The target was a DUF3806 domain-containing protein from Maricaulis sp.

Target sequence: MDHQSDQAGSDAGAEAGSIRDMNDADRAELDRLRAVLHDAAGLSNGNLPGWSDIDRIYAGVLEAGIDPEAPEPAMQVLESVSIGMGDLIVRDHGYDWVAVEADGEVLPAVAREQEEATAVIIPLEWISFHIDEGAEGTLEDLISGALAAMHGEE

Starting nanobody, numbered sequentially along the chain: EVQLVESGGGLVQPGGSLRLSCAASGRTFSIVLMGWFRQAPGQEREFVALISVINDKTDYSDSAKGRFTISRDNAKNTVYLQMNSLKPEDTGVYFCAAQRWFRSEFDYWGQGTQVTVSS

The two are predicted to dock like this:
Amino acid sequence: MDHQSDQAGSDAGAEAGSIRDMNDADRAELDRLRAVLHDAAGLSNGNLPGWSDIDRIYAGVLEAGIDPEAPEPAMQVLESVSIGMGDLIVRDHGYDWVAVEADGEVLPAVAREQEEATAVIIPLEWISFHIDEGAEGTLEDLISGALAAMHGEE
Amino acid sequence: EVQLVESGGGLVQPGGSLRLSCAASGRTFSIVLMGWFRQAPGQEREFVALISVINDKTDYSDSAKGRFTISRDNAKNTVYLQMNSLKPEDTGVYFCAAQRWFRSEFDYWGQGTQVTVSS
Repeated sequence: MDHQSDQAGSDAGAEAGSIRDMNDADRAELDRLRAVLHDAAGLSNGNLPGWSDIDRIYAGVLEAGIDPEAPEPAMQVLESVSIGMGDLIVRDHGYDWVAVEADGEVLPAVAREQEEATAVIIPLEWISFHIDEGAEGTLEDLISGALAAMHGEE
Repeated sequence: EVQLVESGGGLVQPGGSLRLSCAASGRTFSIVLMGWFRQAPGQEREFVALISVINDKTDYSDSAKGRFTISRDNAKNTVYLQMNSLKPEDTGVYFCAAQRWFRSEFDYWGQGTQVTVSS
């Protein structure tokens, strides 16, 4: 089977979850979010935020919560954390950035080709899933565990 | 995709109480905000109450403050609206709504549940 059941259920009528190479607009959006993350982390330009940086910011968002009357600042910070996590997965685990088209939207994702399939992580959905599950621990520890289970080590 | 199902509407006398429920199913992890909107006959749909999925922070319309309480059951993906001291002007269809991460609008809506406050 070459498509998922969630693709068949989309109200948009298009096949959801298709993977494509990033275009210039996708890359520009990544750069915008990287700048948001650098500002939140208080880092000098040019340095990639490390796991400790993104985990500190992530914990801060969880502690503060999302204000329903003005959710956008916290959502933007968390979106930037997701891009930072993706960058570290690319750096540390041999993934590459791609775009996933789902539900009429474009989602930044990281992918690594495997023998019979492509491993794909959509960092924001991954983070939101773990928030929803009440997962404890750092993003670094959680992703390391997930990747070890997925690939059989680390 | 997320599905929202409301329940708990009905007919009540002024001063009475009702508790509305909204059960979310499907890709519920994609939701950042849930809440309630209402539409009275001849009126535009209006905000009533919202709750966020992190730390359950809330916001209320002026008409709801002090009378209505929104709450969430984390284990069941269910949001409640406790409505006390109901007035005839609270009459309308109450819609559950959800906003996904990185959306500026509420993407998912229930079918609505009728609340009628009448002598």

All structures and binding effects described here were computed, and none was measured.

The first step put asparagine in place of the binder's Ser52 in CDR2 and leucine in place of Phe102 in CDR3, and it was computed to be strongly unfavorable. Ser52 had rested against target Ile66 and hydrogen-bonded to its backbone, while Phe102 had touched target Glu79 and Leu124. The variant could not be placed reliably on the target, and neither substitution could be blamed alone. The starting design remained the template.

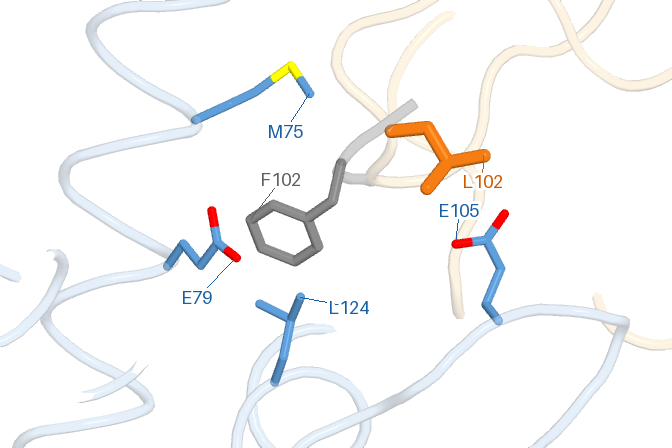
Leucine in place of Phe102, overlaid on the earlier pose near target Met75, Glu79, Glu105 and Leu124, with the old side chain gray, the new one orange and target residues blue. Throughout, dashed lines are the polar contacts of just the one model drawn; the text goes by what most predictions agree on, which may be fewer bonds.

Tyrosine in place of Ser52, tried alone, was computed to be strongly unfavorable. No dependable binding arrangement emerged. Tyrosine also has a hydroxyl, but carries it at the end of a large ring, which probably could not fit where serine approached the backbone of target Ile66. Serine stayed.

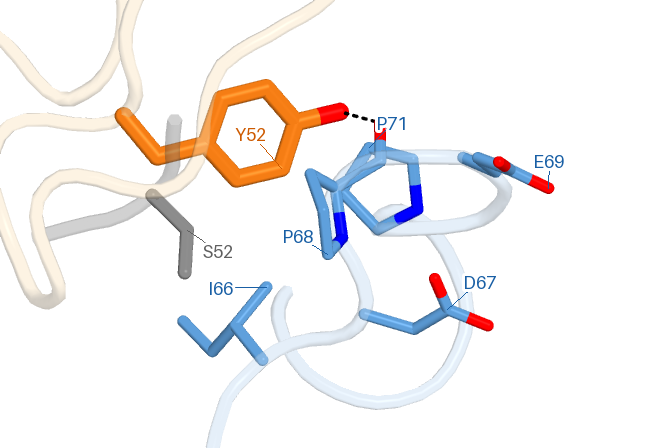
Tyrosine in place of Ser52, beside target Ile66, Asp67 and Pro68.

Next came alanine in place of Leu50 in CDR2 and tyrosine in place of Phe102, a pair computed to be favorable. The smaller Ala50 still touched target Pro68. Tyr102 kept the contacts with target Glu79 and Leu124, reached Leu107 and Pro108 as well, and hydrogen-bonded to Glu79 through its own backbone. Broader packing by the ring may have helped, although the step did not separate the two substitutions. Both entered the template.

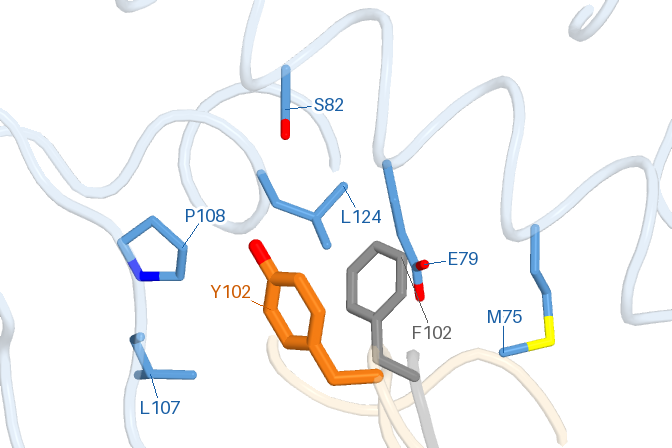
Tyrosine in place of Phe102, among target Glu79, Leu107, Pro108 and Leu124.

Phenylalanine in place of both Trp101 and Tyr102 in CDR3 was computed to be unfavorable. Trp101 had spanned target Ile66, Met75, Leu78, Glu79 and Leu124, whereas Phe101 met Leu78, Ser128 and Ile131. Phe102 lacked the hydrogen bond to target Glu79 and the reach to Leu107 and Pro108. The smaller side chains plausibly covered this largely nonpolar surface less well, and neither was kept.

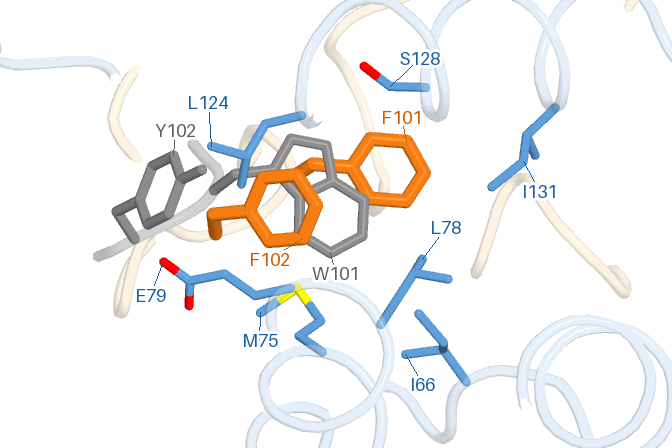
Phenylalanine in place of Trp101 and Tyr102, with target Met75, Leu78, Glu79 and Leu124.

A step with phenylalanine in place of Ala50 and threonine in place of Ser52 was computed to be highly unfavorable. Both old residues had lain against target Pro68, and the variant yielded no trustworthy complex. Adding a ring and a branched side chain may have crowded that target loop. The template was unchanged.

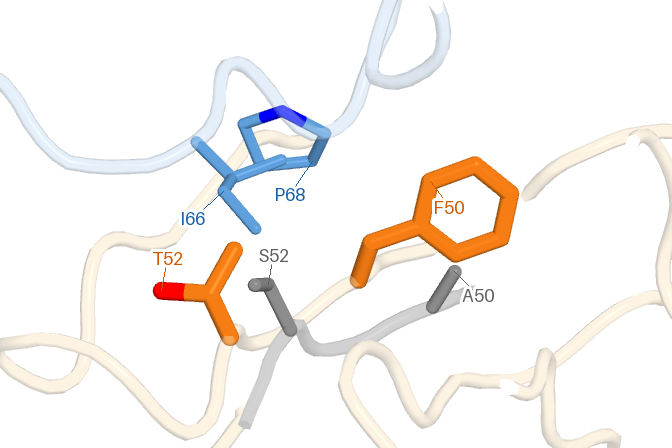
Phenylalanine in place of Ala50 and threonine in place of Ser52, near target Ile66 and Pro68.

In CDR1, leucine in place of Phe29 was computed to be favorable. Phe29 had touched target Phe129 and made a backbone hydrogen bond to Ser128. Leu29 lacked that bond but nestled against target Glu125, Ser128 and Phe129, suggesting a better fit along the helix. Elsewhere, binder Ile54 reached target Leu78, and binder Trp101 gained a hydrogen bond to target Ser128. Leu29 was carried forward.

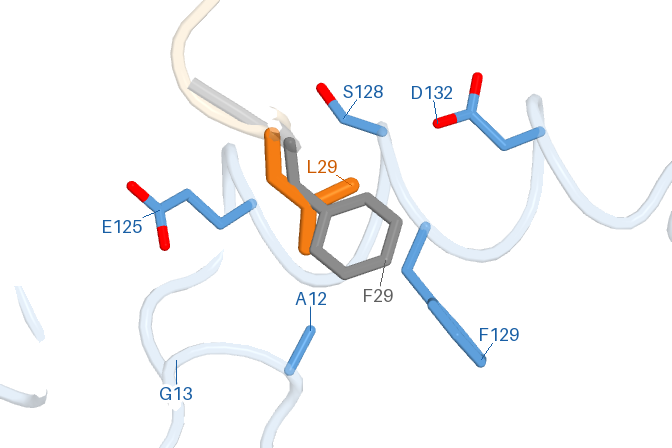
Leucine in place of Phe29, beside target Glu125, Ser128, Phe129 and Asp132.

Asparagine in place of Lys57 in CDR2, together with phenylalanine in place of Tyr102, was computed to be unfavorable. Lys57 had stretched along target Gly65, Ile66 and Asp67 and hydrogen-bonded to the backbone of Ala64. The shorter Asn57 bonded to the backbone of target Ile66 instead, while binder Ser52 lost its own bond there. Phe102 retained the tyrosine's contacts, so disturbed CDR2 bonding was a plausible, unproven cause. Both substitutions were dropped.

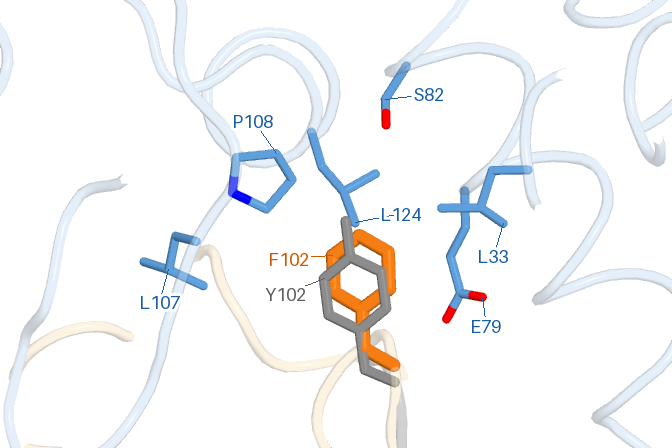
Phenylalanine in place of Tyr102, with target Glu79, Pro108 and Leu124.

Tyrosine in place of Ser104 in CDR3 was computed to be roughly neutral. Serine had only grazed target Glu72, whereas tyrosine lay against Glu72 and Gln76 and hydrogen-bonded to the latter. The contacts did not explain why these additions brought no benefit, and the template kept serine.

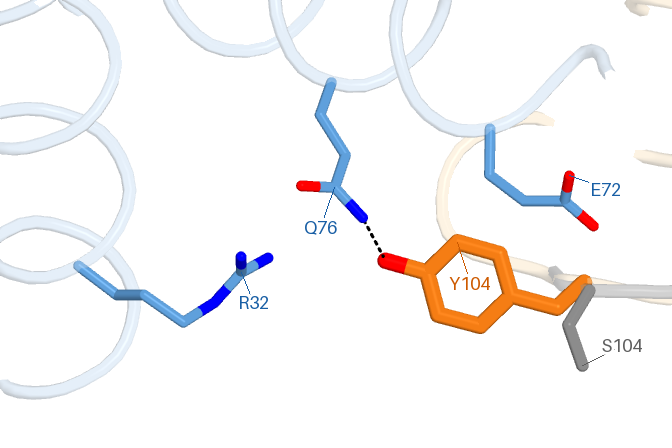
Tyrosine in place of Ser104, near target Arg32, Glu72 and Gln76.

The following step put arginine in place of Leu29 and leucine in place of Ile54 in CDR2, and was computed to be unfavorable. Arg29 still touched target Glu125 and Phe129, trading packing against Ser128 for a backbone hydrogen bond. Leu54 lost target Leu62 and Leu78, and binder Asn55 lost its bond to the backbone of target Glu63. These losses may have outweighed a new salt bridge between binder Arg72 and target Asp132. Neither substitution was adopted.

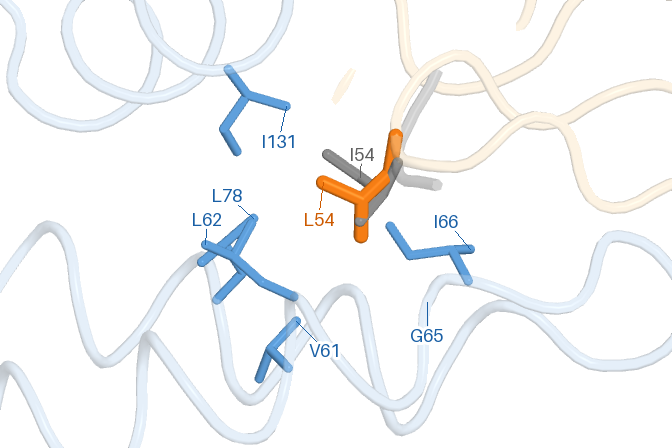
Leucine in place of Ile54, among target Leu62, Gly65, Ile66, Leu78 and Ile131.

With tyrosine in place of Ser52 and lysine in place of Tyr102, the result was computed to be strongly unfavorable. The variant had no reliable placement from which to read contacts. Lysine removed a ring that had packed against target Glu79, Pro108 and Leu124, but Tyr52 alone had already been very damaging in an earlier template and might have sufficed here. The pair was discarded.

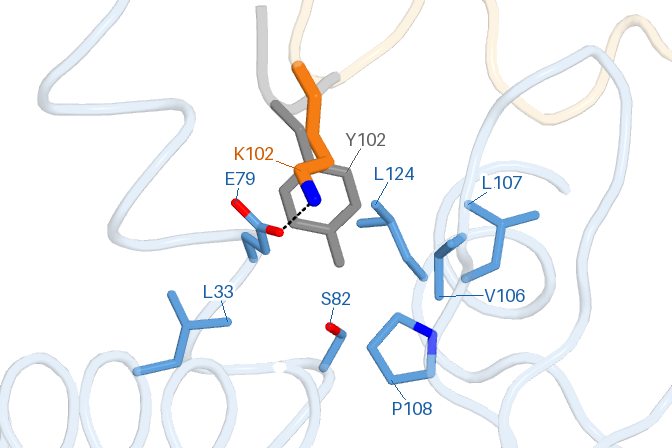
Lysine in place of Tyr102, near target Glu79, Pro108 and Leu124.

Isoleucine in place of Ser52 was computed to be highly unfavorable, again leaving the binding arrangement unresolved. Isoleucine adds bulk and has no hydroxyl to offer the backbone of target Ile66. Every replacement tried here was larger than serine, which suggested a tight space. The template retained Ser52.

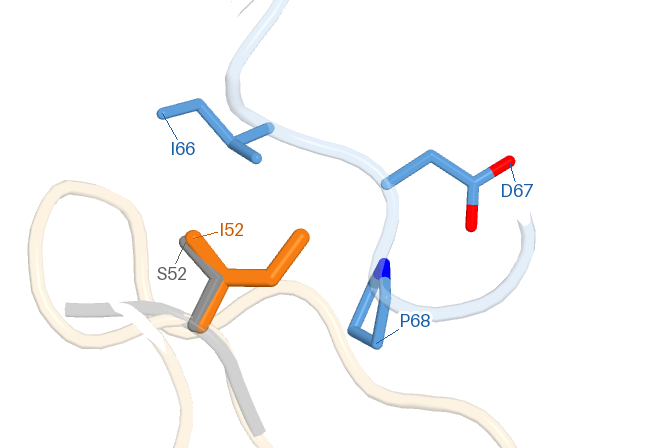
Isoleucine in place of Ser52, overlaid on the earlier pose beside target Ile66, Asp67 and Pro68.

Valine in place of Leu29, combined with lysine in place of Arg100 in CDR3, was computed to be strongly unfavorable. Val29 kept target Glu125 and Phe129 but no longer touched Ser128. Arg100 had packed against target Glu105, formed a salt bridge with it and hydrogen-bonded to the backbone of target Asp103. Lys100 did none of this and merely brushed target Met75. Either loss could have mattered, and the template stood.

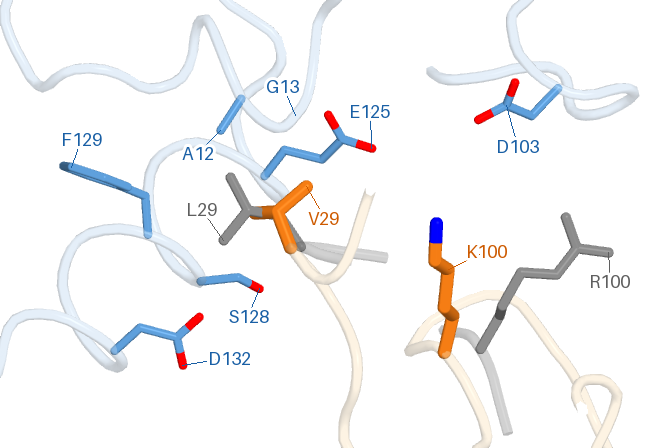
Valine in place of Leu29 and lysine in place of Arg100, with target Asp103, Glu125, Ser128 and Phe129.

On its own, lysine in place of Arg100 was computed to be strongly unfavorable. This time lysine kept the salt bridge to target Glu105, but lacked the packing against it and the bond to the backbone of target Asp103. Positive charge alone was apparently insufficient. Arginine's flat guanidinium group, with several hydrogen-bond donors, probably suited this acidic patch better, and Arg100 stayed.

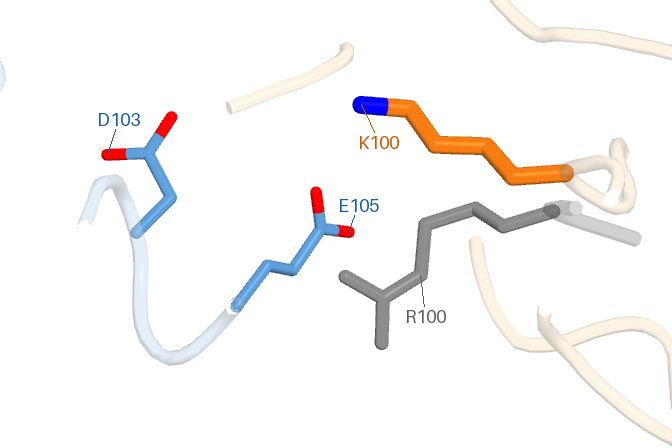
Lysine in place of Arg100, beside target Asp103 and Glu105.

Alanine in place of Val32 in CDR1 and valine in place of Ile54 were together computed to be favorable. Ala32 preserved the contact with target Met75. Val54 gave up target Leu78 and Ile131, kept Leu62, Gly65 and Ile66, and gained a backbone-to-backbone hydrogen bond with Ile66. Target Ser128 gained a bond with the backbone of binder Leu29 and lost one with binder Trp101. Smaller side chains may have let the loops settle closer, though neither substitution was tested alone. Both joined the template.

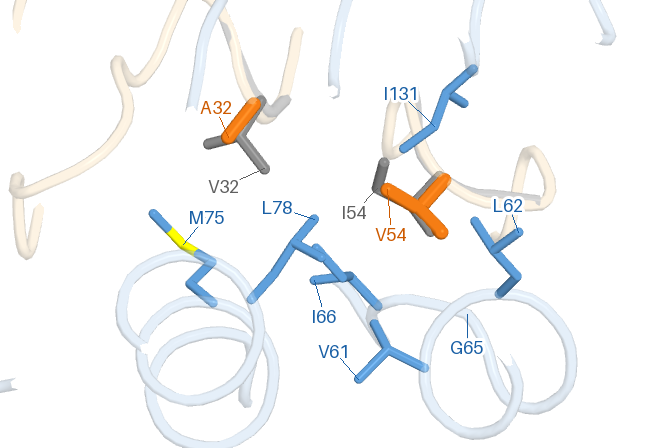
Alanine in place of Val32 and valine in place of Ile54, with target Leu62, Gly65, Ile66 and Met75.

Lysine in place of Asp59 in CDR2 and threonine in place of Trp101 made a step computed to be highly unfavorable. Lys59 still touched target Pro68 and Glu69, and removed a negative charge close to the latter. Thr101, however, kept only target Met75 and Leu124, losing Ile66, Leu78 and Glu79. Loss of the broad indole ring probably overwhelmed any electrostatic relief, leaving the value of Lys59 itself unknown. Neither was retained.

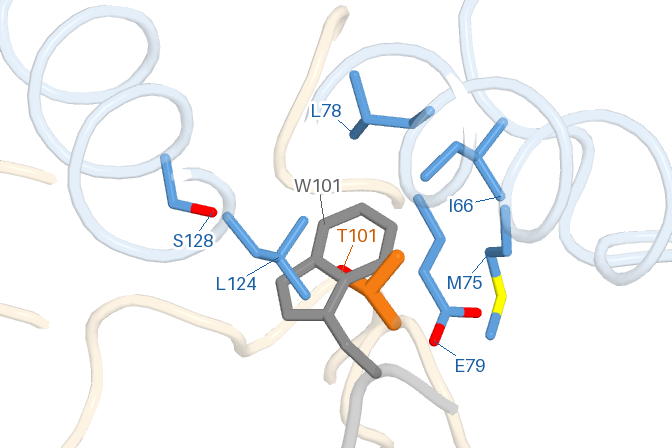
Threonine in place of Trp101, among target Ile66, Met75, Leu78, Glu79 and Leu124.

Glutamate in place of Val54 was computed to be strongly unfavorable. Glu54 touched only target Gly65, losing the packing against Leu62 and Ile66 along with the backbone bond. Binder Asn55 also lost its bond to target Glu63, as did binder Leu29 to target Ser128. A carboxylate was presumably ill suited to a nonpolar patch on an acidic protein, and valine stayed.

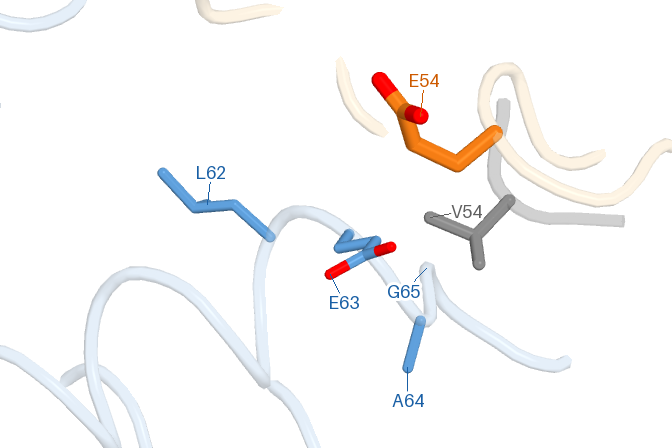
Glutamate in place of Val54, with the old binder overlaid on the new pose near target Leu62, Glu63, Ala64 and Gly65.

The best design overall carried Leu29, Ala32, Ala50, Val54 and Tyr102. It was computed to be far more favorable than the start, and its interface was predicted with confidence.

Final sequence: EVQLVESGGGLVQPGGSLRLSCAASGRTLSIALMGWFRQAPGQEREFVAAISVVNDKTDYSDSAKGRFTISRDNAKNTVYLQMNSLKPEDTGVYFCAAQRWYRSEFDYWGQGTQVTVSS

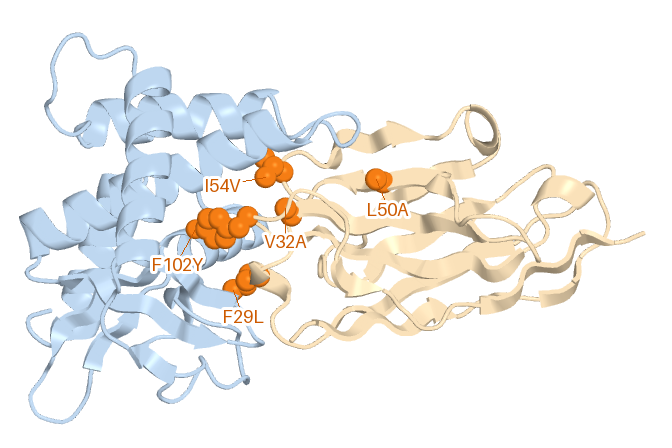
The whole final complex, with the target pale blue, the binder pale orange and side chains that differ from the start as orange spheres.

Taken together, the predictions favored a binder whose CDR2 followed the target from Leu62 to Glu69 closely. That meant a small serine at 52, a compact nonpolar valine at 54, and hydrogen bonds from both, and from Asn55 and Lys57, to the target's backbone. In CDR3 they favored large aromatics, Trp101 and Tyr102, over the surface around target Met75, Leu78 and Leu124, and specifically arginine at 100, which shared target Glu105 with binder Arg103. Leucine was preferred at binder position 29, against the helix bearing target Phe129, while alanines at 32 and 50 were supported only as members of favorable pairs. The predictions argued against added bulk at 52, negative charge at 54 and lysine at 100, and, on the evidence of paired substitutions, against smaller side chains at 101.